# Side-chain swaps in a minibinder against ribosomal protein L35Ae

The target was ribosomal protein L35Ae from Ascomycota.

Target sequence: MGSEKAGSGHRLYVKGRHLCHQRGKRTSNPNTSLIKIEGVDDPTAASFYFGKKVAFVYRGKKEIRGTKIRVIWGKVTRSHGNSGVVRAQFRHNLPAKSFGAMVRIMLYPSSI

Starting binder: DEEEEEEAIEDLVVLLMDILEQKKESGAKKIDIDAIAKKIANIEGVEEEIVKEAIKIVKKKLQ

A model of the two together, with the target as the first chain:
């Protein structure tokens, strides 16, 4: 029999959703995306996540290094608006197919 | 159900790879991947079979 979740009050990451790209201009932040973080409804709560790593995980068709699992890493940079949405800058532009897709915001402590 | 298992494996692989890289940056020489994976699985509520699969993938990615 499996045990119940120990330490279930702390997750190692939180889920968010990729809302859209922020591409108003050609110069500053070409790979900036808007992320809605679950449970975050105001800019004060959103500020807790500044600097956290964000992962967009998908599967490619070919195996690379023994796996089809691919990750595009990003980082939360600042809040966007008053509803708790954040801006995240990704290493590579997220694909259009990822609109509405889940992303993971890493919360684990360094001591884990 | 097969998609759920793959997603759970993906979640664990992503978490493990990031934590391992973070520990390497802090200067750790020996990293017990199995112990870290077990901690993550306990917190996230992941089955042991999924943990084993994720460890295999992570070890391949580190080669």

Every structure here, and every gain, loss or lack of change in binding, was computed rather than measured.

## Glu10 to Phe, Glu21 to Met, Ile50 to Val

Swapping the binder's Glu10 to Phe, Glu21 to Met and Ile50 to Val increased predicted affinity. On helix 1, Phe10 gave up a salt bridge to target Arg59, kept the contact with Ile69 and added Val57. Met21 reached target Trp73, where glutamate had found no stable partner, while position 50 on helix 3 stayed off the interface.

Covering more nonpolar surface probably helped, although no swap was tested alone. This variant became the current lead.

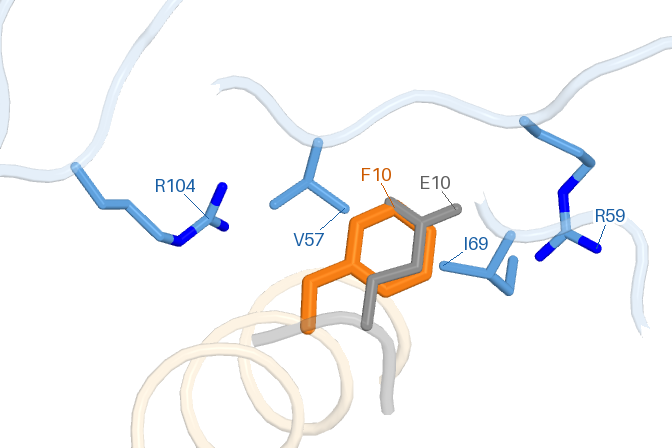
Glu10 to Phe, with the old side chain gray, the new one orange, and target Val57, Arg59, Ile69 and Arg104 blue. Each close-up shows one of several predicted models, with close polar atoms joined by dashes; only those that persist from model to model count as bonds in the text.

## Ile9 to Leu, Glu44 to Leu, Lys60 to Leu

With Ile9, Glu44 and Lys60 all changed to Leu, predicted binding was weaker, and the swaps were dropped. Glu44 on helix 2 had hydrogen-bonded to the target backbone at Leu12, and Lys60 on helix 3 had done so at Gly66. Ile9 had no lasting contact. The variant could not be placed reliably on the target, leaving the cause unclear.

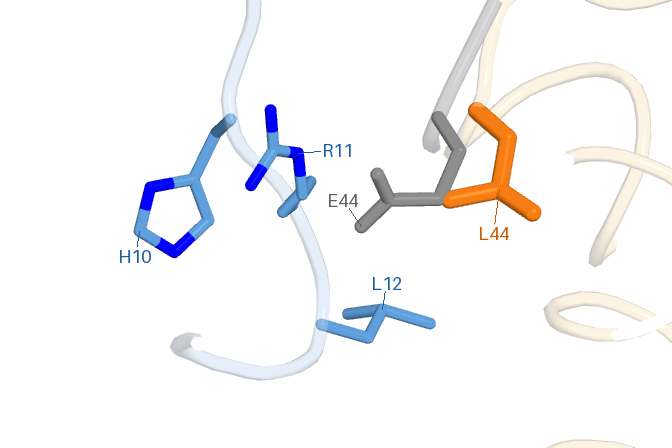
Glu44 to Leu beside target His10, Arg11 and Leu12.

## Ile19 to Val

Trimming Ile19 to Val on helix 1 strengthened predicted binding, and the swap was kept. Isoleucine had touched target Tyr108 and Ile112, whereas valine reached only Ile112. Binder Glu7 also lost its contacts with target Met102 and Arg104. These losses did not explain the gain.

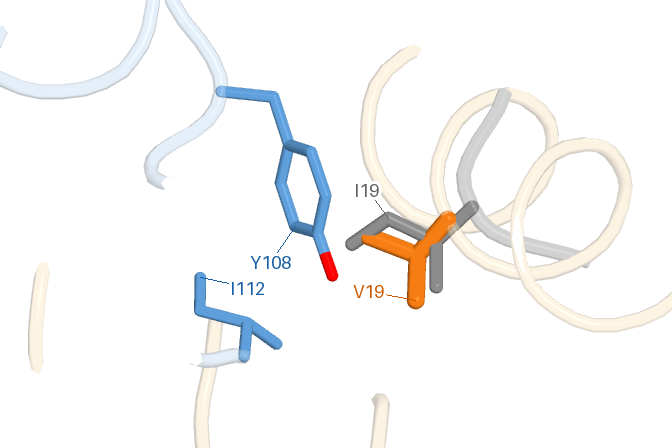
Ile19 to Val near target Tyr108 and Ile112.

## Glu44 to Leu

On its own, Glu44 to Leu decreased predicted affinity sharply, so the current lead stood. The glutamate had hydrogen-bonded to target His10 and the backbone of Arg11 and Leu12. A leucine side chain cannot make such bonds, which may have mattered in this design, but no dependable model of the new complex emerged.

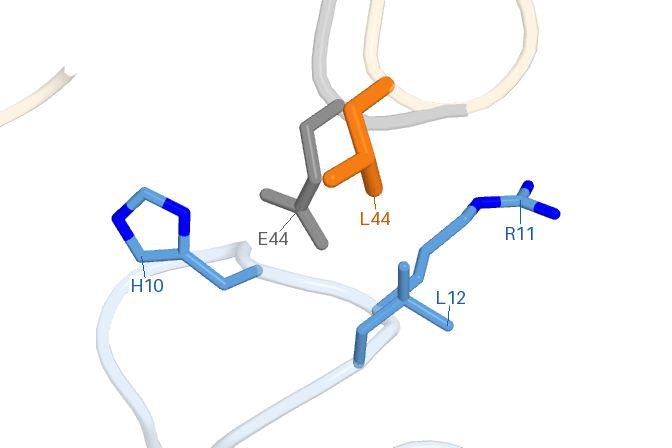
Glu44 to Leu, overlaid on the earlier design's pose, with target His10, Arg11 and Leu12.

## Lys39 to Ile, Glu44 to Met

Pairing Lys39 to Ile with Glu44 to Met on helix 2 made predicted binding much weaker, and neither was kept. Lys39 had rested against target Ile112, and methionine lacks the carboxylate that Glu44 offered for hydrogen bonding. Either change could have contributed, since the variant's position on the target was uncertain.

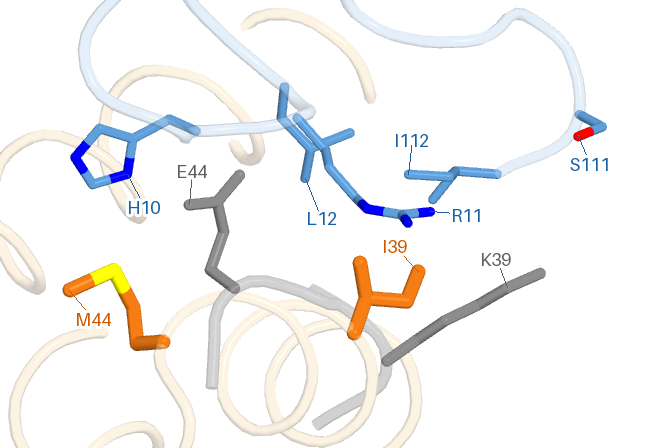
Glu44 to Met and Lys39 to Ile, overlaid on the earlier pose, with target His10, Arg11, Leu12 and Ile112.

## Asp11 to Tyr, Val14 to Phe, Ile57 to Tyr

This variant combined Asp11 to Tyr, Val14 to Phe and Ile57 to Tyr. Predicted affinity fell steeply, and it was discarded. On helix 1, Asp11 had hydrogen-bonded to target Tyr13 and paired with Arg104, while Val14 had nestled among target strand residues including Ala55, Val57 and Trp73. Ile57 on helix 3 had touched target Ile69. The bulky rings may have crowded this interface, though there was no trustworthy structure to check.

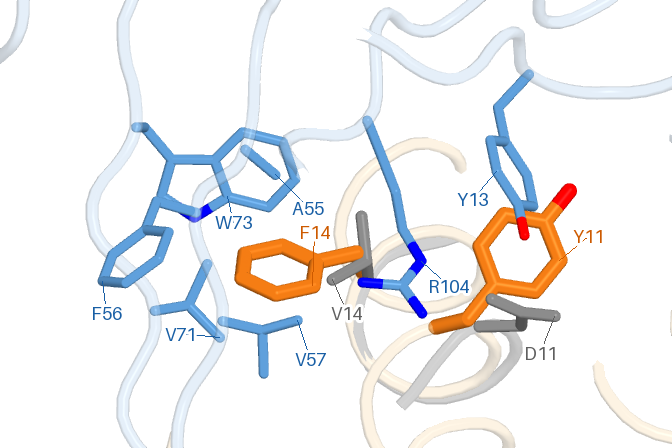
Val14 to Phe and Asp11 to Tyr, overlaid on the earlier pose, with target Tyr13, Ala55, Val57, Trp73 and Arg104.

## Val19 to Thr, Glu44 to Asn

Changing Val19 to Thr and Glu44 to Asn greatly weakened predicted binding, leaving the current lead in place. Threonine put a hydroxyl where valine had met target Ile112, and the shorter asparagine may have been unable to reach Glu44's partners. Both ideas remained tentative because the binding mode was unresolved.

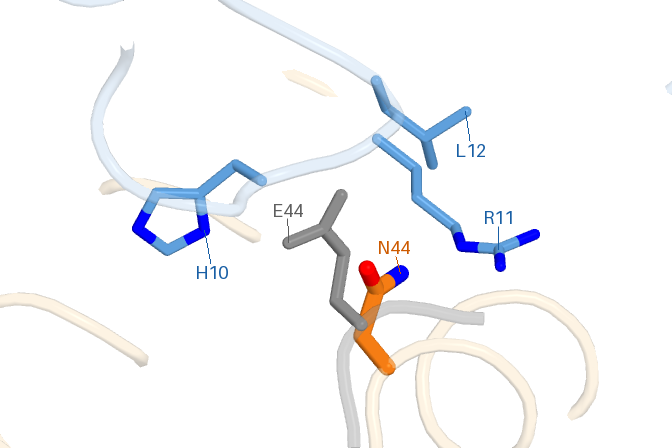
Glu44 to Asn, overlaid on the earlier pose, with target His10, Arg11 and Leu12.

## Asp18 to His, Lys60 to Leu

Asp18 to His together with Lys60 to Leu increased predicted affinity, and both were carried forward. On helix 1, His18 replaced a salt bridge to target Lys53 with a packing contact and stayed against Trp73 and Met106. Leu60 remained beside target Gly66 without lysine's hydrogen bond. Largely uncharged side chains may have been cheaper to bury here.

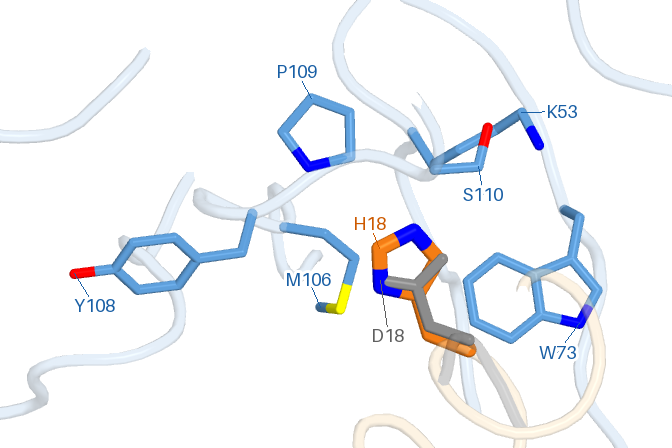
Asp18 to His among target Lys53, Trp73, Met106 and Tyr108.

## Glu7 to Tyr, Ile43 to Tyr, Ile57 to Tyr

When Glu7, Ile43 and Ile57 each became Tyr, predicted binding was far weaker, and the variant was set aside. Tyr7 on helix 1 lost a salt bridge to target Lys15 and only grazed Arg104. Tyr43 on helix 2 kept target Leu12 but lost Arg11, and its neighbor Glu44 lost hydrogen bonds to target His10 and Arg11. Tyr57 added a contact with target Thr67, which apparently did not compensate.

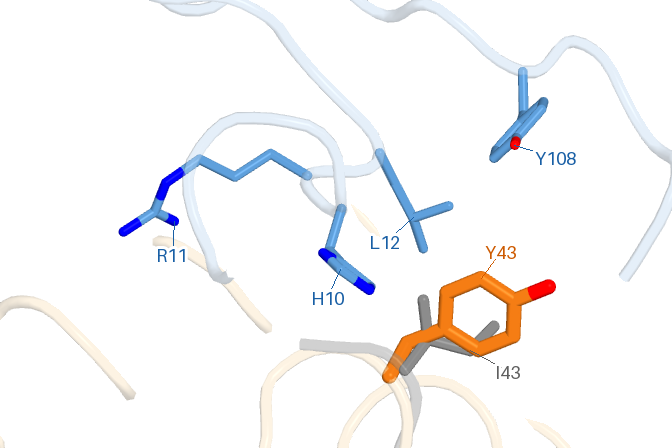
Ile43 to Tyr with target His10, Arg11, Leu12 and Tyr108.

## Asp1 to Ser, Glu5 to Arg

Near the binder's N-terminus, Asp1 to Ser and Glu5 to Arg gave stronger predicted binding and a new current lead. Neither position had a stable target contact before or after, so the contacts offered no explanation. Reduced repulsion within this very acidic stretch was one possibility.

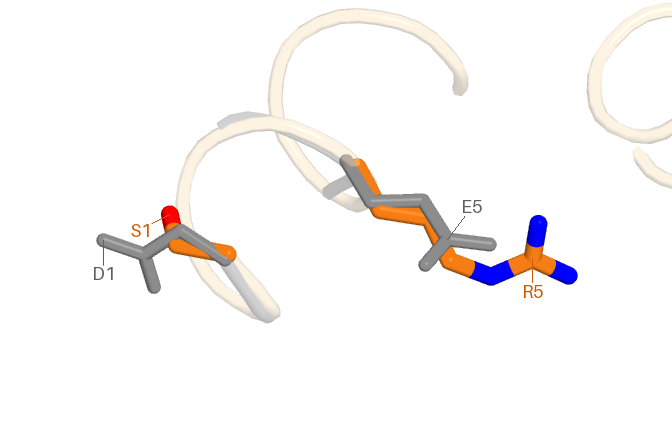
Asp1 to Ser and Glu5 to Arg, with no target residue close enough to draw.

## Val14 to Met

The single swap Val14 to Met caused a large decrease in predicted affinity, so valine stayed. Methionine kept most of valine's target neighbors but traded Val71 for Tyr13. Nearby, binder Leu15 lost target Met106 and binder Met17 lost target Val71. Together with the Phe14 variant, this suggested that a larger side chain kept helix 1 from seating closely.

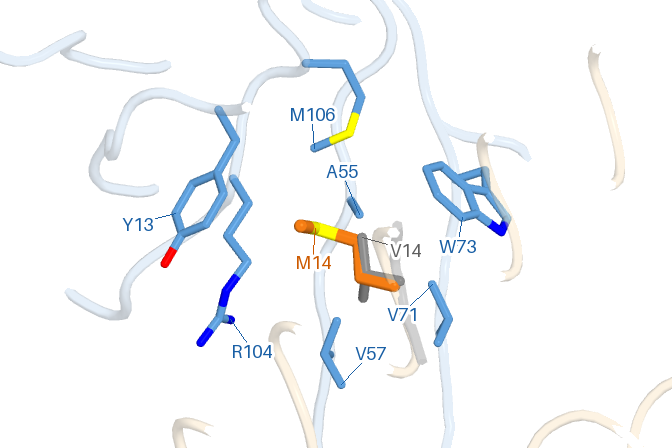
Val14 to Met amid target Tyr13, Ala55, Val57, Val71, Trp73 and Met106.

## Glu44 to Leu, Lys61 to Leu

Combining Glu44 to Leu with Lys61 to Leu strengthened predicted binding, and both entered the current lead. Leu44 gave up glutamate's hydrogen bonds but still touched target Leu12. On helix 3, Leu61 lay against target Thr67, replacing hydrogen bonds to Arg65 and Ile69. Helix 1's contacts shifted too: despite some losses, binder Met17 gained target Trp73, His18 bonded to the backbone of target Tyr108, and Val19 reached target Pro109.

Leu44 alone had been very costly earlier, so its effect appeared to depend on context. Leu61, the swaps adopted in between, or both may have allowed a fit that no longer needed glutamate.

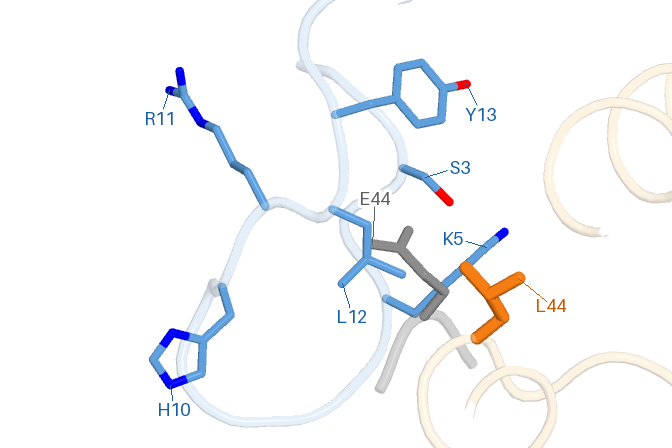
Glu44 to Leu with target Ser3, Lys5, His10, Arg11, Leu12 and Tyr13.

## Glu7 to Arg, Asp11 to Pro

After Glu7 to Arg and Asp11 to Pro, predicted affinity dropped heavily, and neither swap survived. Arg7 lost glutamate's faint contacts with target Tyr13, Lys15 and Arg104. Pro11 still touched target Tyr13 and Arg104, but without aspartate's hydrogen bond and salt bridge. Proline may also have distorted helix 1.

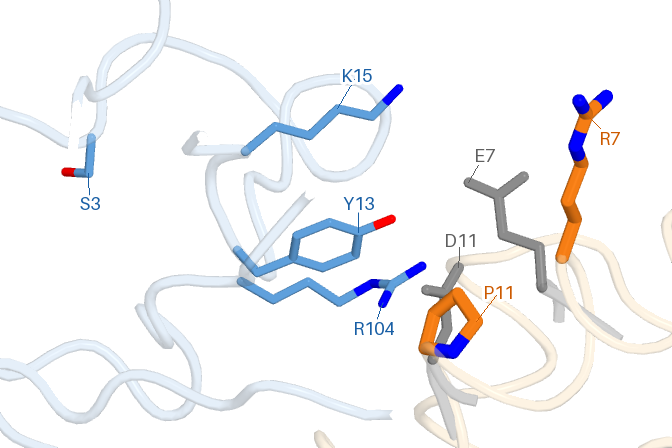
Asp11 to Pro and Glu7 to Arg near target Tyr13, Lys15 and Arg104.

## Met21 to Glu

Reverting Met21 to Glu left predicted binding about the same, and the current lead kept methionine. Contacts with target Lys53 and Trp73 disappeared, as did binder Glu25's salt bridge to Lys53. These interactions seemed to add little net benefit in this design.

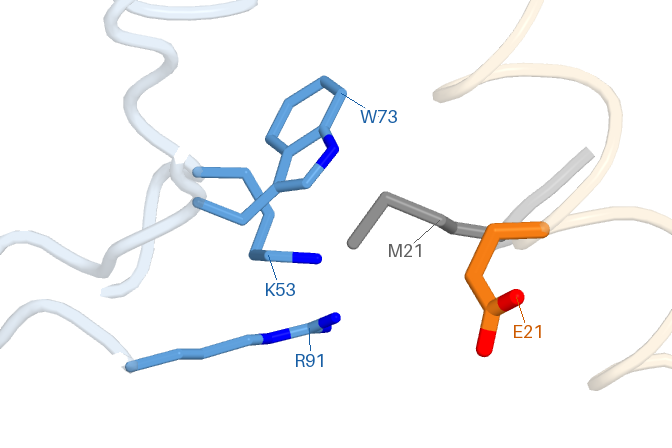
Met21 to Glu beside target Lys53, Trp73 and Arg91.

## Met17 to Ile

Swapping Met17 to Ile made little difference to predicted affinity and was not adopted. Isoleucine held on to target Trp73 but no longer reached Val71, suggesting that this helix 1 position tolerated another hydrophobic shape.

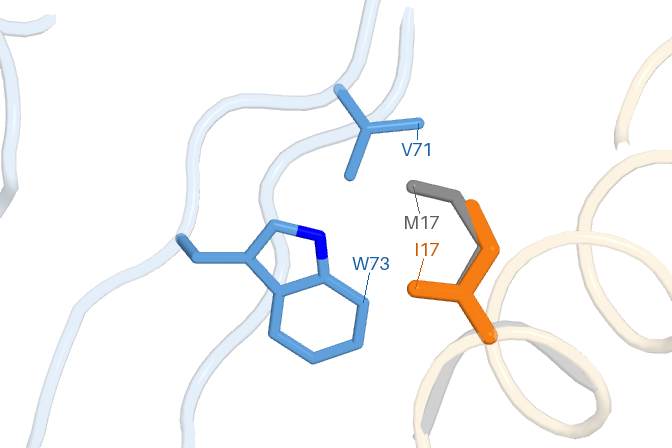
Met17 to Ile next to target Val71 and Trp73.

## Phe10 to Ile, Leu44 to Glu

With Phe10 to Ile and Leu44 to Glu, predicted binding became much weaker, so both were rejected. Ile10 retained target Val57 and Ile69 but lost Tyr58, while binder Val14 lost target Val57 and Val71. The restored Glu44 touched target Leu12 without recovering its hydrogen bonds. Looser helix packing, an unsatisfied carboxylate or both could have been responsible.

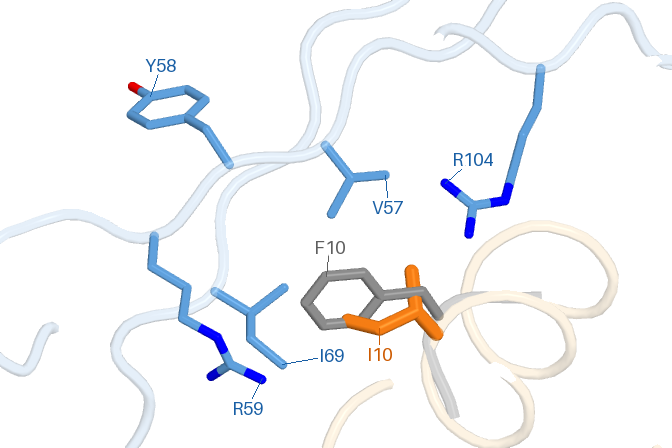
Phe10 to Ile with target Val57, Tyr58, Arg59 and Ile69.

## Leu15 to Tyr, Glu25 to Gln

Leu15 to Tyr plus Glu25 to Gln, both on helix 1, greatly decreased predicted affinity, and the current lead was retained. Tyr15 kept target Leu12 but exchanged Met106 and Tyr108 for Tyr13, and Gln25 lost the salt bridge to target Lys53. That bridge had vanished at little cost in the Met21 to Glu variant, making tyrosine the likelier, though unproven, cause.

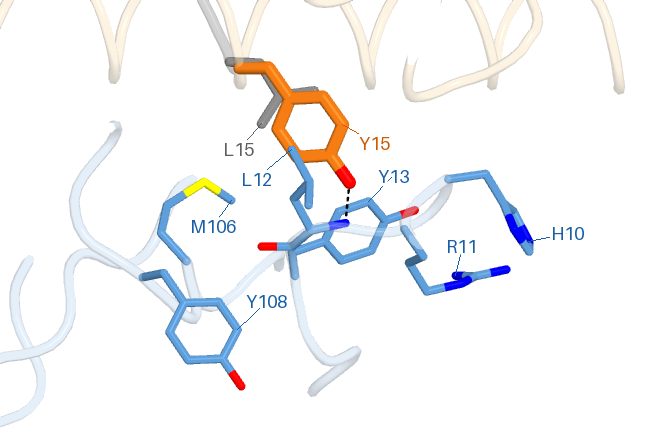
Leu15 to Tyr among target Leu12, Tyr13, Met106 and Tyr108.

## The final design and what the target wants

The best design was the one completed by Glu44 to Leu and Lys61 to Leu. It also carried Ser1, Arg5, Phe10, His18, Val19, Met21, Val50 and Leu60. Its predicted binding was far stronger than the starting binder's, with a confidently modelled interface.

Final binder: SEEEREEAIFDLVVLLMHVLMQKKESGAKKIDIDAIAKKIANILGVEEEVVKEAIKIVKLLLQ

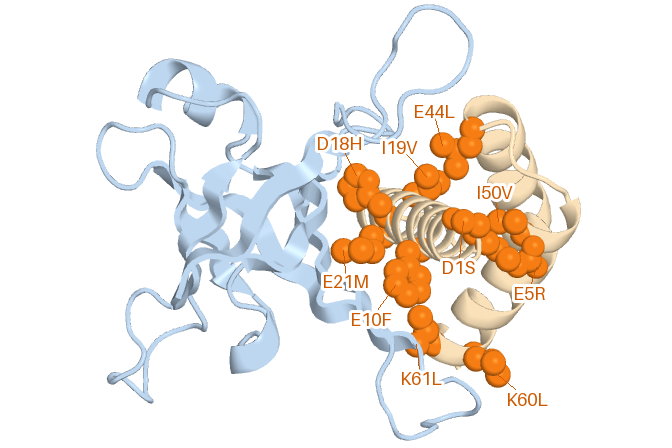
The final complex, with the target pale blue, the binder pale orange and side chains that differ from the start as orange spheres.

The predictions favored a mostly hydrophobic face on helix 1, laid across the target's strands. Its center was a compact Val14 against target Ala55, Val57, Val71, Trp73 and Met106. Around it, they favored aromatic Phe10 by target Val57 and Ile69, aliphatic Leu15 by target Leu12 and Met106, His18 by target Trp73, and a small Val19 by target Tyr108. Acidic Asp11 supplied polar contacts to target Tyr13 and Arg104, while binder positions 17 and 21 were more forgiving.

On the flanks, the preferred design set aliphatic Ile43 and Leu44 against target Leu12, and Ile57, Leu60 and Leu61 along target Gly66, Thr67 and Ile69.

The predictions argued against enlarging position 14 and, from combined swaps only, against replacing Asp11 or adding tyrosines across the interface. They also disfavored removing a hydrogen-bonded Glu44 in isolation: leucine was favored there only in a later design that also carried Leu61.